Target, a transmembrane protein from Sphingomonas: MSNVQIQYPAAIVEPGTTFFQQAKLWLIDAAGLEKDALHIYFALILLFGSVWLFRWPLRSWKPFALILAFALIGEAWDIRDGLLTRVPLAVSVPLSLHDLWNTMFWPLAILLLARFTRVFDGQPAAVGPLDE

Starting binder, a nanobody: QVQLQESGGGLVQAGGSLRLSCAASGSTSSILTMGWYRQAPGKQRELVAHSIPGTYTNYADSVKGRFTISRDNAKNTVYLQMNSLKPEDTAVYYCNAYEDRLYFLNFRYWGQGTQVTVSS

In silico complex, binder last:
């Protein structure tokens, strides 16, 4: 029986970068943000973007669930990519948990603030003649 | 972006030694792993060794005990000490860096390659 040869990482090996990869690198570098900040900003963009696009209220669980689903899929992808290049789970899992913390903290905090406080409630309309 | 500069390749007799160096420059703060791959003519590029944060190193089975990877984080430089070289180690050796910035935004960088030739 011949051994199944694992070809490291032929499918991932890229001798150069495509135009699309260069544009992504340029955008990320232009943002000037470190990895932790990128996760926080990405989560907030997805939160308020989904609220705006789908007309969901902030008290809805739906934006939180969307972000969580995306983050879990993204972390699963990143762990799989690491395993294919022999990065052990002992390294990948703590990094993924850290990224999940950065991603999910503010969506959860905003959900809880919207559900259990009045911080997002506006002032009642002014009582008086209608402003012209 | 990251730029990689390799050095140290050459021609050596079987049983000899070489030391490869790779220096990373540019935006290096998100680099997770640095390492070495090799590609012999007509074959697929294969992993030789990684340096991973902490104390993790990973070697191909064919090079264990003969090759040693080390990393100088202050200089963003990775080294591959190759001892007891065999003719089957003949290949172009490529430095690699991997960074993970955000979900699905994983970037790999490659050096130009340095030829290692081991004569019998």
């Amino acid at each position: 029986m011949s051994n199944v040869q694992i070809q490291y990482p032929a499918a991932i090996v890229e001798p150069g970068t495509t135009f699309f990869q260069q544009a992504k690198l340029w955008l990320i570098d232009a943002a000037g943000l470190e990895k932790d900040a990128l996760h926080i900003y990405f989560a907030l963009i997805l939160l308020f973007g989904s609220v705006w696009l789908f007309r969901w209220p902030l008290r809805s669980w739906k934006p939180f669930a969307l972000i969580l689903a995306f983050a879990l899929i993204g972390e699963a992808w990143d762990i799989r990519d690491g395993l294919l290049t022999r990065v052990p789970l002992a390294v990948s899992v703590p990094l993924s948990l850290h990224d999940l913390w950065n991603t999910m903290f503010w969506p959860l905090a905003i959900l809880l603030l919207a559900r259990f406080t009045r911080v997002f409630d506006g002032q009642p309309a002014a009582v008086g003649p209608l402003d012209e | 972006q990251v730029q990689l500069q390799e050095s140290g390749g050459g021609l050596v007799q079987a049983g000899g030694s070489l030391r490869l160096s790779c220096a990373a420059s540019g935006s290096t703060s998100s680099i997770l792993t640095m390492g070495w791959y090799r590609q012999a003519p007509g074959k697929q590029r294969e992993l030789v060794a990684h340096s991973i944060p902490g104390t993790y190193t990973n070697y191909a089975d064919s090079v264990k005990g003969r090759f040693t990877i080390s990393r100088d984080n202050a200089k963003n430089t990775v080294y591959l000490q190759m001892n007891s070289l065999k003719p089957e180690d003949t290949a172009v050796y490529y430095c690699n860096a991997y960074e993970d910035r955000l979900y699905f935004l994983n970037f790999r960088y490659w050096g130009q390659g340095t030829q290692v030739t081991v004569s019998s």

The site was largely helical, with flanking loops. The nanobody's CDR3 lay against hydrophobic target residues, including L25, I28, L38, F42, F70 and W77, interspersed with charged ones such as K35, E75, D78 and D81. CDR2 met the target around R86, V87 and V91. Residues are numbered sequentially along each chain, without an antibody scheme.

All structures were modeled, and every binding outcome was a prediction drawn from them rather than a measurement. Each mutant was made from, and compared with, the best nanobody so far, called the incumbent.

The predicted reading of R101Q, in CDR3, was no real difference in affinity. Arginine had rested on the target's I28 and formed a salt bridge with D29. Glutamine gave up the bridge but kept I28 and reached L38, suggesting that the charge was dispensable. The starting design remained the incumbent.

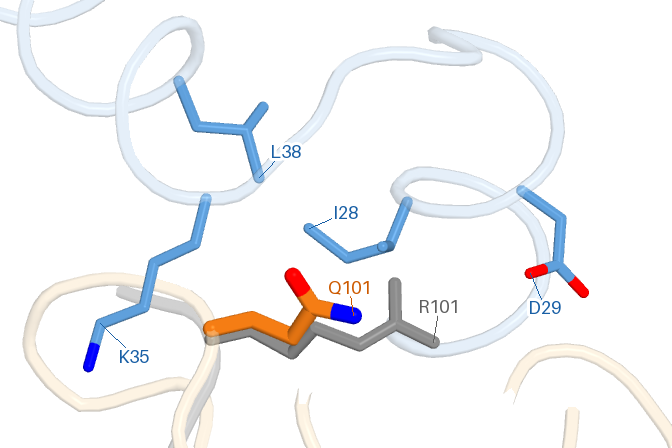
R101Q near the target's I28, D29, K35 and L38, with the old side chain gray, the new one orange and target residues blue. Dashes in these pictures mark polar contacts in a single prediction; a bond that most other predictions lack is treated as absent in the text.

When N58Y/F104M was examined, modeled binding was essentially unaffected, and the pair was not kept. In CDR2, tyrosine replaced a hydrogen bond to the backbone of the target's R86 with packing against that residue. In CDR3, the pose shifted and methionine retained phenylalanine's contacts with the target's F70 and W77, lost I73 and G74, and made a backbone hydrogen bond to D78.

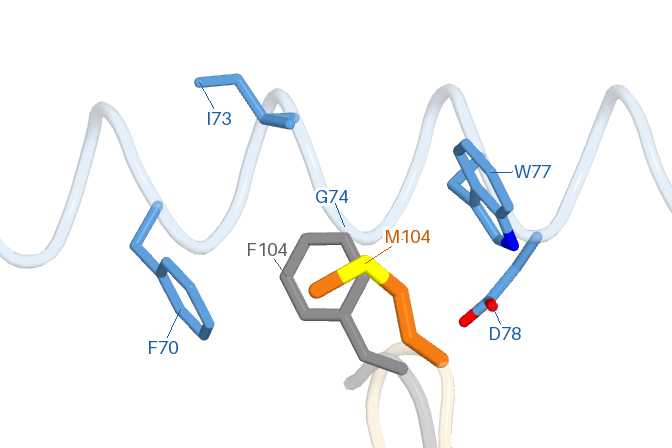
F104M beside the target's F70, I73, G74, W77 and D78.

Against the target, Y103R made for a far worse predicted binder. This CDR3 tyrosine had nestled among the target's H39, F42, F70, A71, G74 and E75, hydrogen bonding to E75 and T103. The mutant could not be placed reliably, but arginine plausibly suited such a hydrophobic pocket poorly, even with a glutamate nearby.

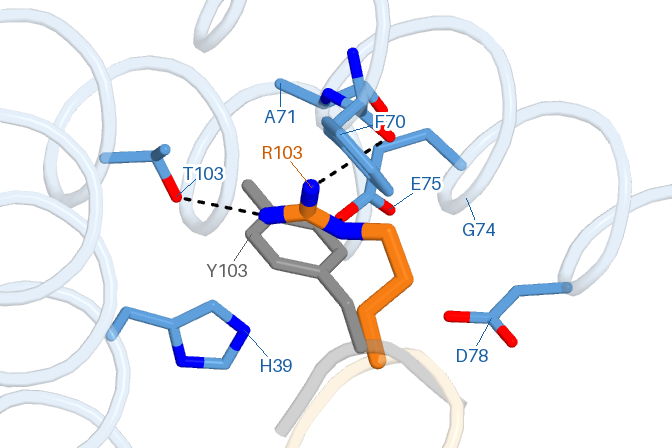
Y103R among the target's H39, F70, A71, G74, E75, D78 and T103.

For Y103W/F104G, the computed verdict was unfavorable. Tryptophan brought a larger ring without tyrosine's hydroxyl, while glycine removed the side chain that had covered the target's F70, I73 and W77. No dependable pose emerged, and either mutation could have been responsible.

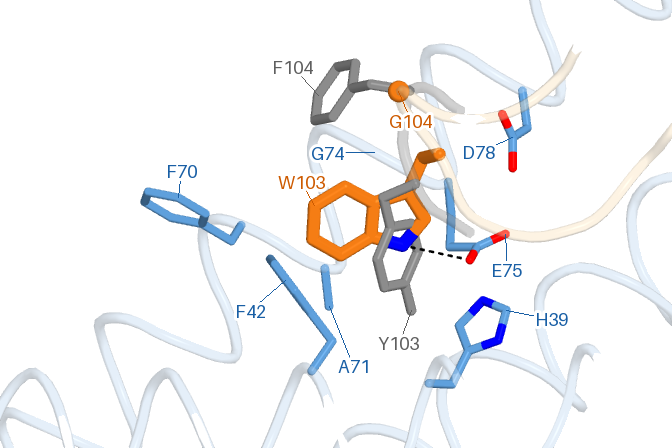
Y103W/F104G with the target's H39, F42, F70, A71, G74, E75 and D78.

In summary, N58D/R101L was predicted to be a neutral change. In a shifted pose, aspartate exchanged the hydrogen bond to the target's R86 backbone for a salt bridge with R86. Leucine, like glutamine earlier, touched the target's I28 and L38 and forfeited the bridge to D29. A gain may have offset a loss, and the incumbent stood.

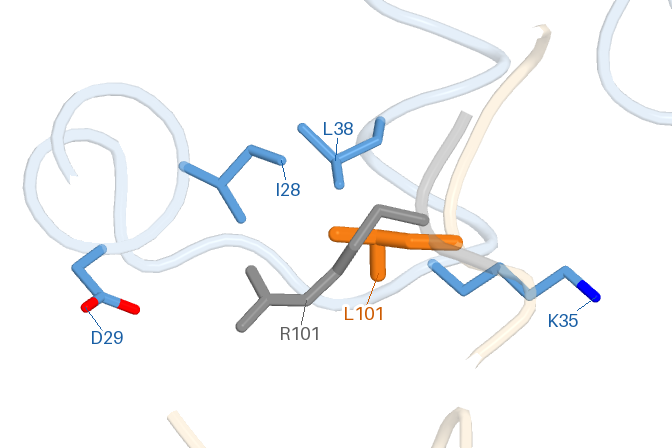
R101L near the target's I28, D29, K35 and L38.

The reading of Y59D/Y109G was a probable loss in affinity. Y59 in CDR2 had only grazed the target's R86, whereas Y109 in CDR3 had leaned on L25. The mutant's placement was uncertain. Losing that packing or loosening the loop with glycine might have mattered, as might the new charge.

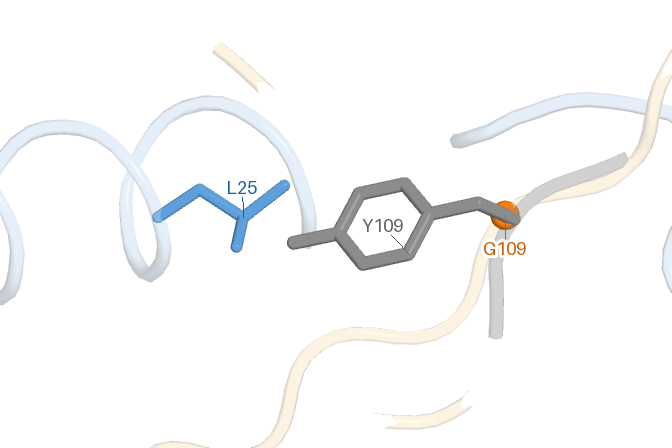
Y109G beside the target's L25, with the mutant superimposed on the incumbent's pose.

On examination of Y103M, predicted binding was greatly diminished, again without a trustworthy pose. Methionine was hydrophobic but offered neither a flat ring nor a hydroxyl for the target's E75 and T103. Together with the earlier substitutions, this implied that the pocket favored tyrosine's combination of shape and hydrogen bonding.

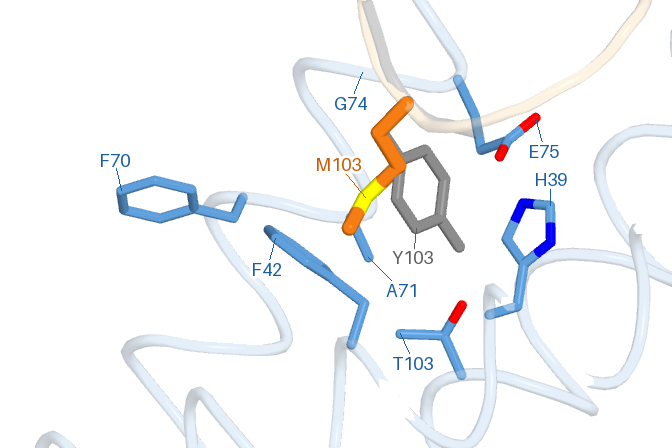
Y103M among the target's H39, F42, F70, A71, G74, E75 and T103.

E99P/F107Y, both in CDR3, made for a much weaker binder in the modeling. E99 had scarcely reached the target's L25, while F107 had lain against K24 and L25. No convincing complex was found. Proline could have distorted the loop, or the added hydroxyl could have fitted badly against a nonpolar surface.

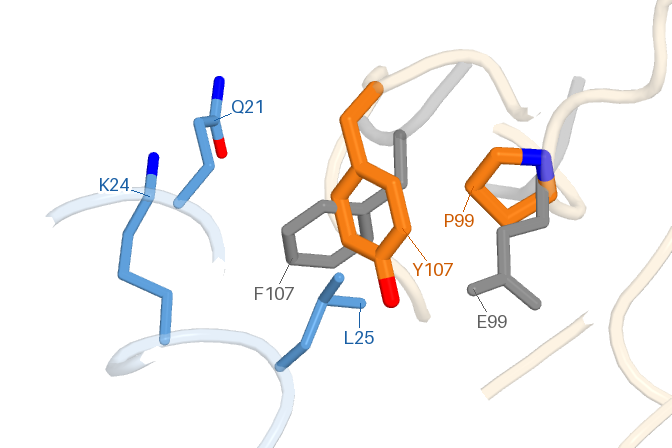
E99P/F107Y near the target's Q21, K24 and L25, overlaid on the incumbent's pose.

Turning to S27L/R101Y, the predicted verdict was unfavorable. S27 in CDR1 had brushed the target's D29, an unpromising partner for leucine. Position 101 had accepted glutamine and leucine, so a rigid ring may have been harder to accommodate. With the pose unresolved, neither explanation could be confirmed.

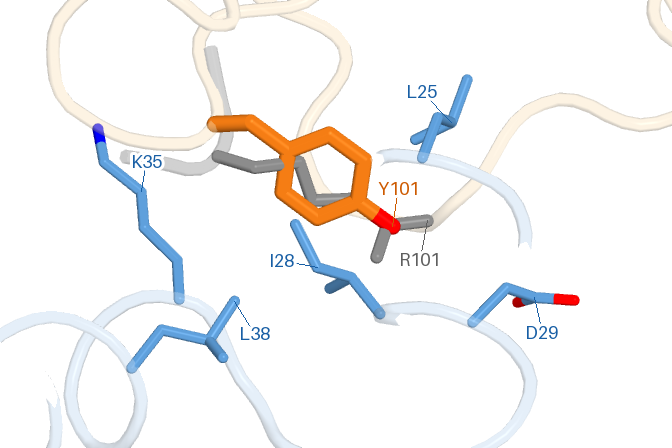
R101Y with the target's L25, I28, D29, K35 and L38.

The computed summary for S27R/L102F was an improvement. Arginine turned serine's slight contact with the target's D29 into a salt bridge. In CDR3, phenylalanine presented a broader face to the same target residues that leucine had touched, L38, H39 and F42. The pose shifted, bringing the binder's Y98 onto the target's T85 and V87 and drawing its Y103 away from F42. The two contributions could not be separated, and the pair became the incumbent.

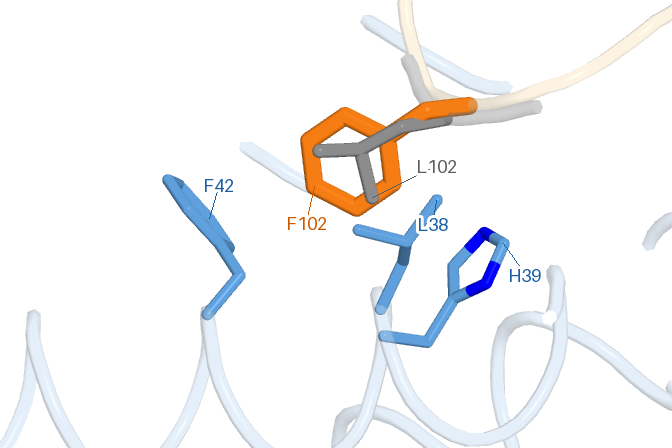
L102F against the target's L38, H39 and F42.

The reading of L105Y was a probable gain in affinity. Both side chains at this CDR3 position packed against the target's K24 and I28, but with tyrosine the neighboring binder residue F104 gained a backbone hydrogen bond to K24. The ring may have seated the loop better along lysine's aliphatic stem. L105Y was carried forward.

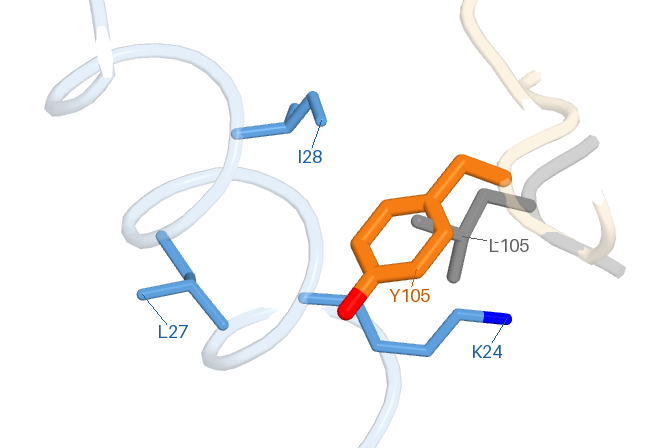
L105Y beside the target's K24, L27 and I28.

When Y98M was examined, expected binding was diminished. The CDR3 tyrosine had hydrogen bonded to the target's D81 and covered G82, T85 and V87. Methionine could not supply that bond and only skimmed T85 and V87. Contacts gained and lost elsewhere evidently did not compensate, so tyrosine stayed.

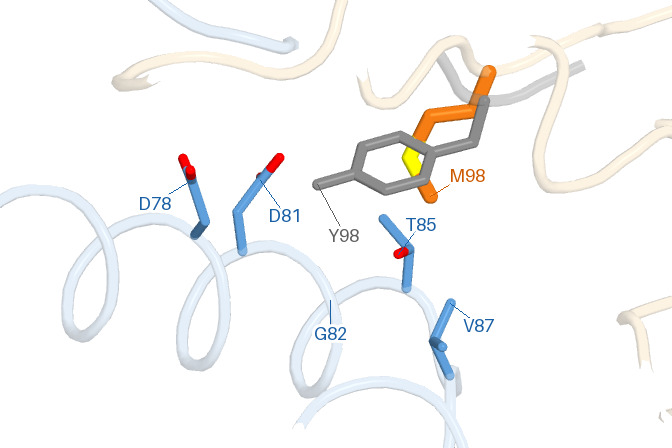
Y98M near the target's D78, D81, G82, T85 and V87.

Against the target, Y56V made for an essentially unchanged predicted binder and was not adopted. The CDR2 tyrosine had touched the target's V91, while the shorter valine held no lasting contact. This peripheral packing apparently contributed little.

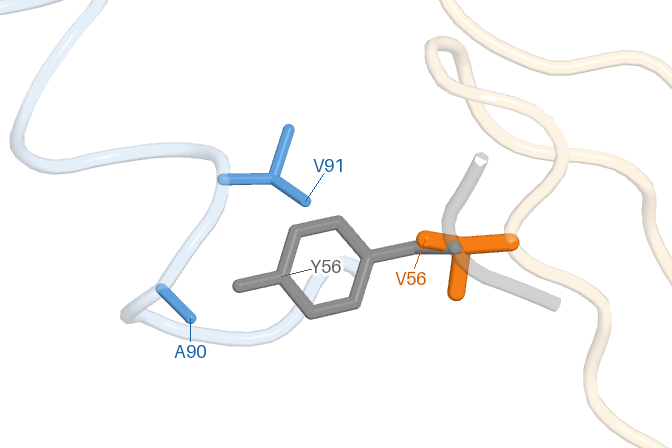
Y56V near the target's A90 and V91.

For N106Y/Y109P, the modeled verdict was strongly unfavorable. N106 had sat against the target's D81, and Y109 was by then only lightly touching I12, V13 and L25. No reliable pose was obtained. A bulky ring in a tight polar spot, or proline's constraint on the CDR3 backbone, could each have disrupted the fit.

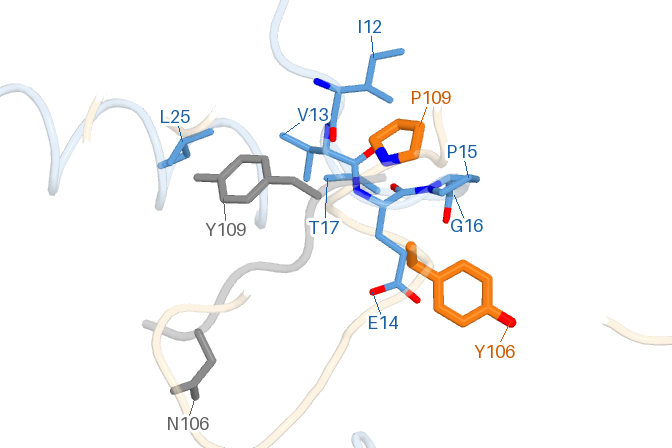
N106Y/Y109P with the target's I12, V13, E14, P15, G16, T17 and L25, superimposed on the incumbent's pose.

In summary, F107I was a predicted setback. Phenylalanine had spanned the target's K24, L25 and I28, whereas isoleucine reached only L25. The binder's Y98 also lost its packing on the target's G82 and T85. Hydrophobicity alone seemed insufficient without the ring's reach, and F107 was retained.

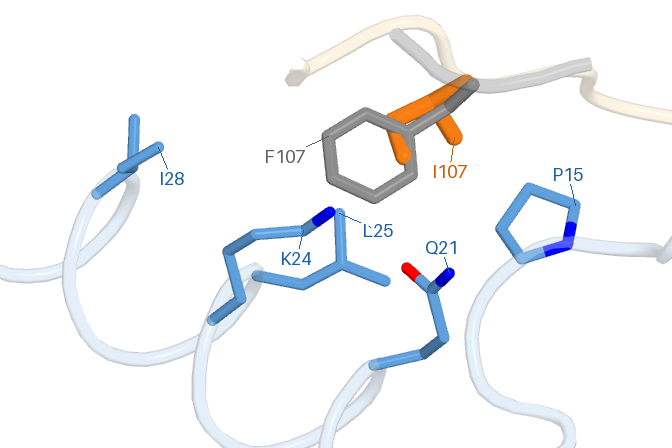
F107I near the target's P15, Q21, K24, L25 and I28.

The reading of N58D/D100N was a probable gain in affinity. At position 58, aspartate converted a marginal contact with the target's R86 into a salt bridge. D100 in CDR3 had paired with the target's K35 but sat close to the like charges of D78 and D99. Asparagine removed that repulsion and hydrogen bonded to both K35 and D78. Since N58D had appeared in a neutral mutant, relief of repulsion was an attractive explanation, though D100N was never tested alone. Both mutations entered the incumbent.

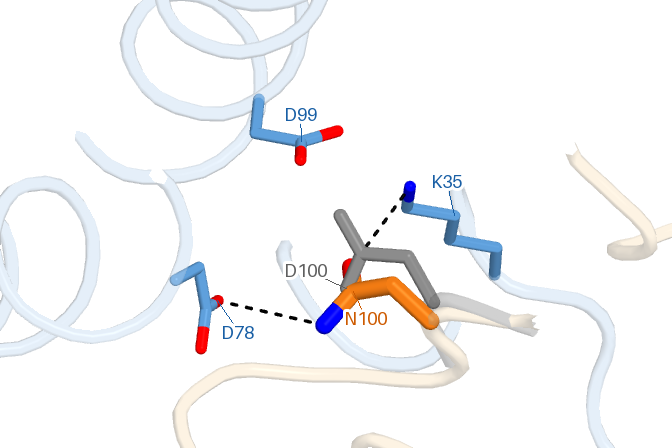
D100N among the target's K35, D78 and D99.

When T55H/R108H was examined, predicted binding was largely unaffected. In CDR2, threonine had only just reached the target's V91, and histidine found no stable partner. In CDR3, histidine surrendered arginine's salt bridge and hydrogen bond with the target's D81, kept a hydrogen bond to T85, and gained packing and a backbone hydrogen bond at E14. The exchange appeared roughly even, and the incumbent was unchanged.

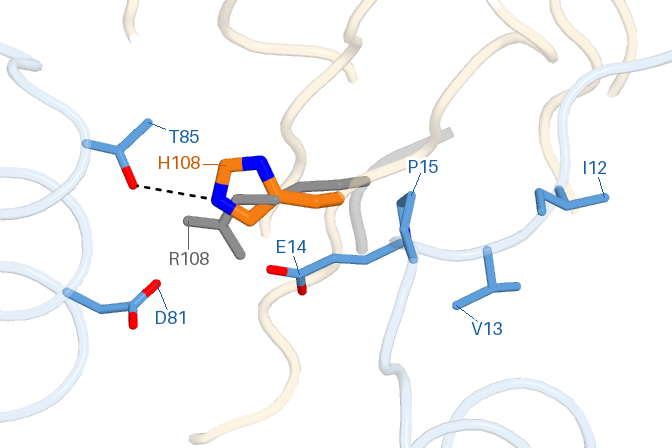
R108H with the target's I12, V13, E14, P15, D81 and T85.

The best design overall carried S27R/N58D/D100N/L102F/L105Y and was predicted to bind far better than the start. In its confidently modeled complex, the binder's R27 paired with the target's E34 instead of D29.

Final sequence: QVQLQESGGGLVQAGGSLRLSCAASGRTSSILTMGWYRQAPGKQRELVAHSIPGTYTDYADSVKGRFTISRDNAKNTVYLQMNSLKPEDTAVYYCNAYENRFYFYNFRYWGQGTQVTVSS

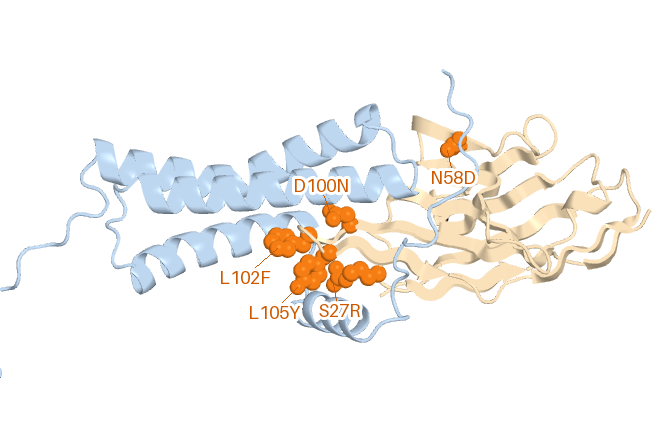
The final complex, with the target pale blue, the binder pale orange and side chains that differ from the start as orange spheres.

The predictions favored an interface carried by aromatic CDR3 residues. Tyrosine was preferred at binder position 103, hydrogen bonding to the target's E75 and T103, and at 98, bonding to D81. Y105 and F107 suited the target surface formed by K24, L25 and I28, while F102 and F104 covered the patches around F42 and W77. The favored pairs also placed a neutral amide at 100, beside the target's acidic residues, and complementary charges at the edges, with arginine at 27 and aspartate at 58.

Binder positions 55, 56 and 108 tolerated the substitutions tried, and 101 accepted glutamine or leucine. The predictions argued against replacing the rings at 98, 103 or 107 with nonaromatic side chains. They also cautioned against introducing glycine or proline into CDR3, although those residues were only tested alongside other mutations.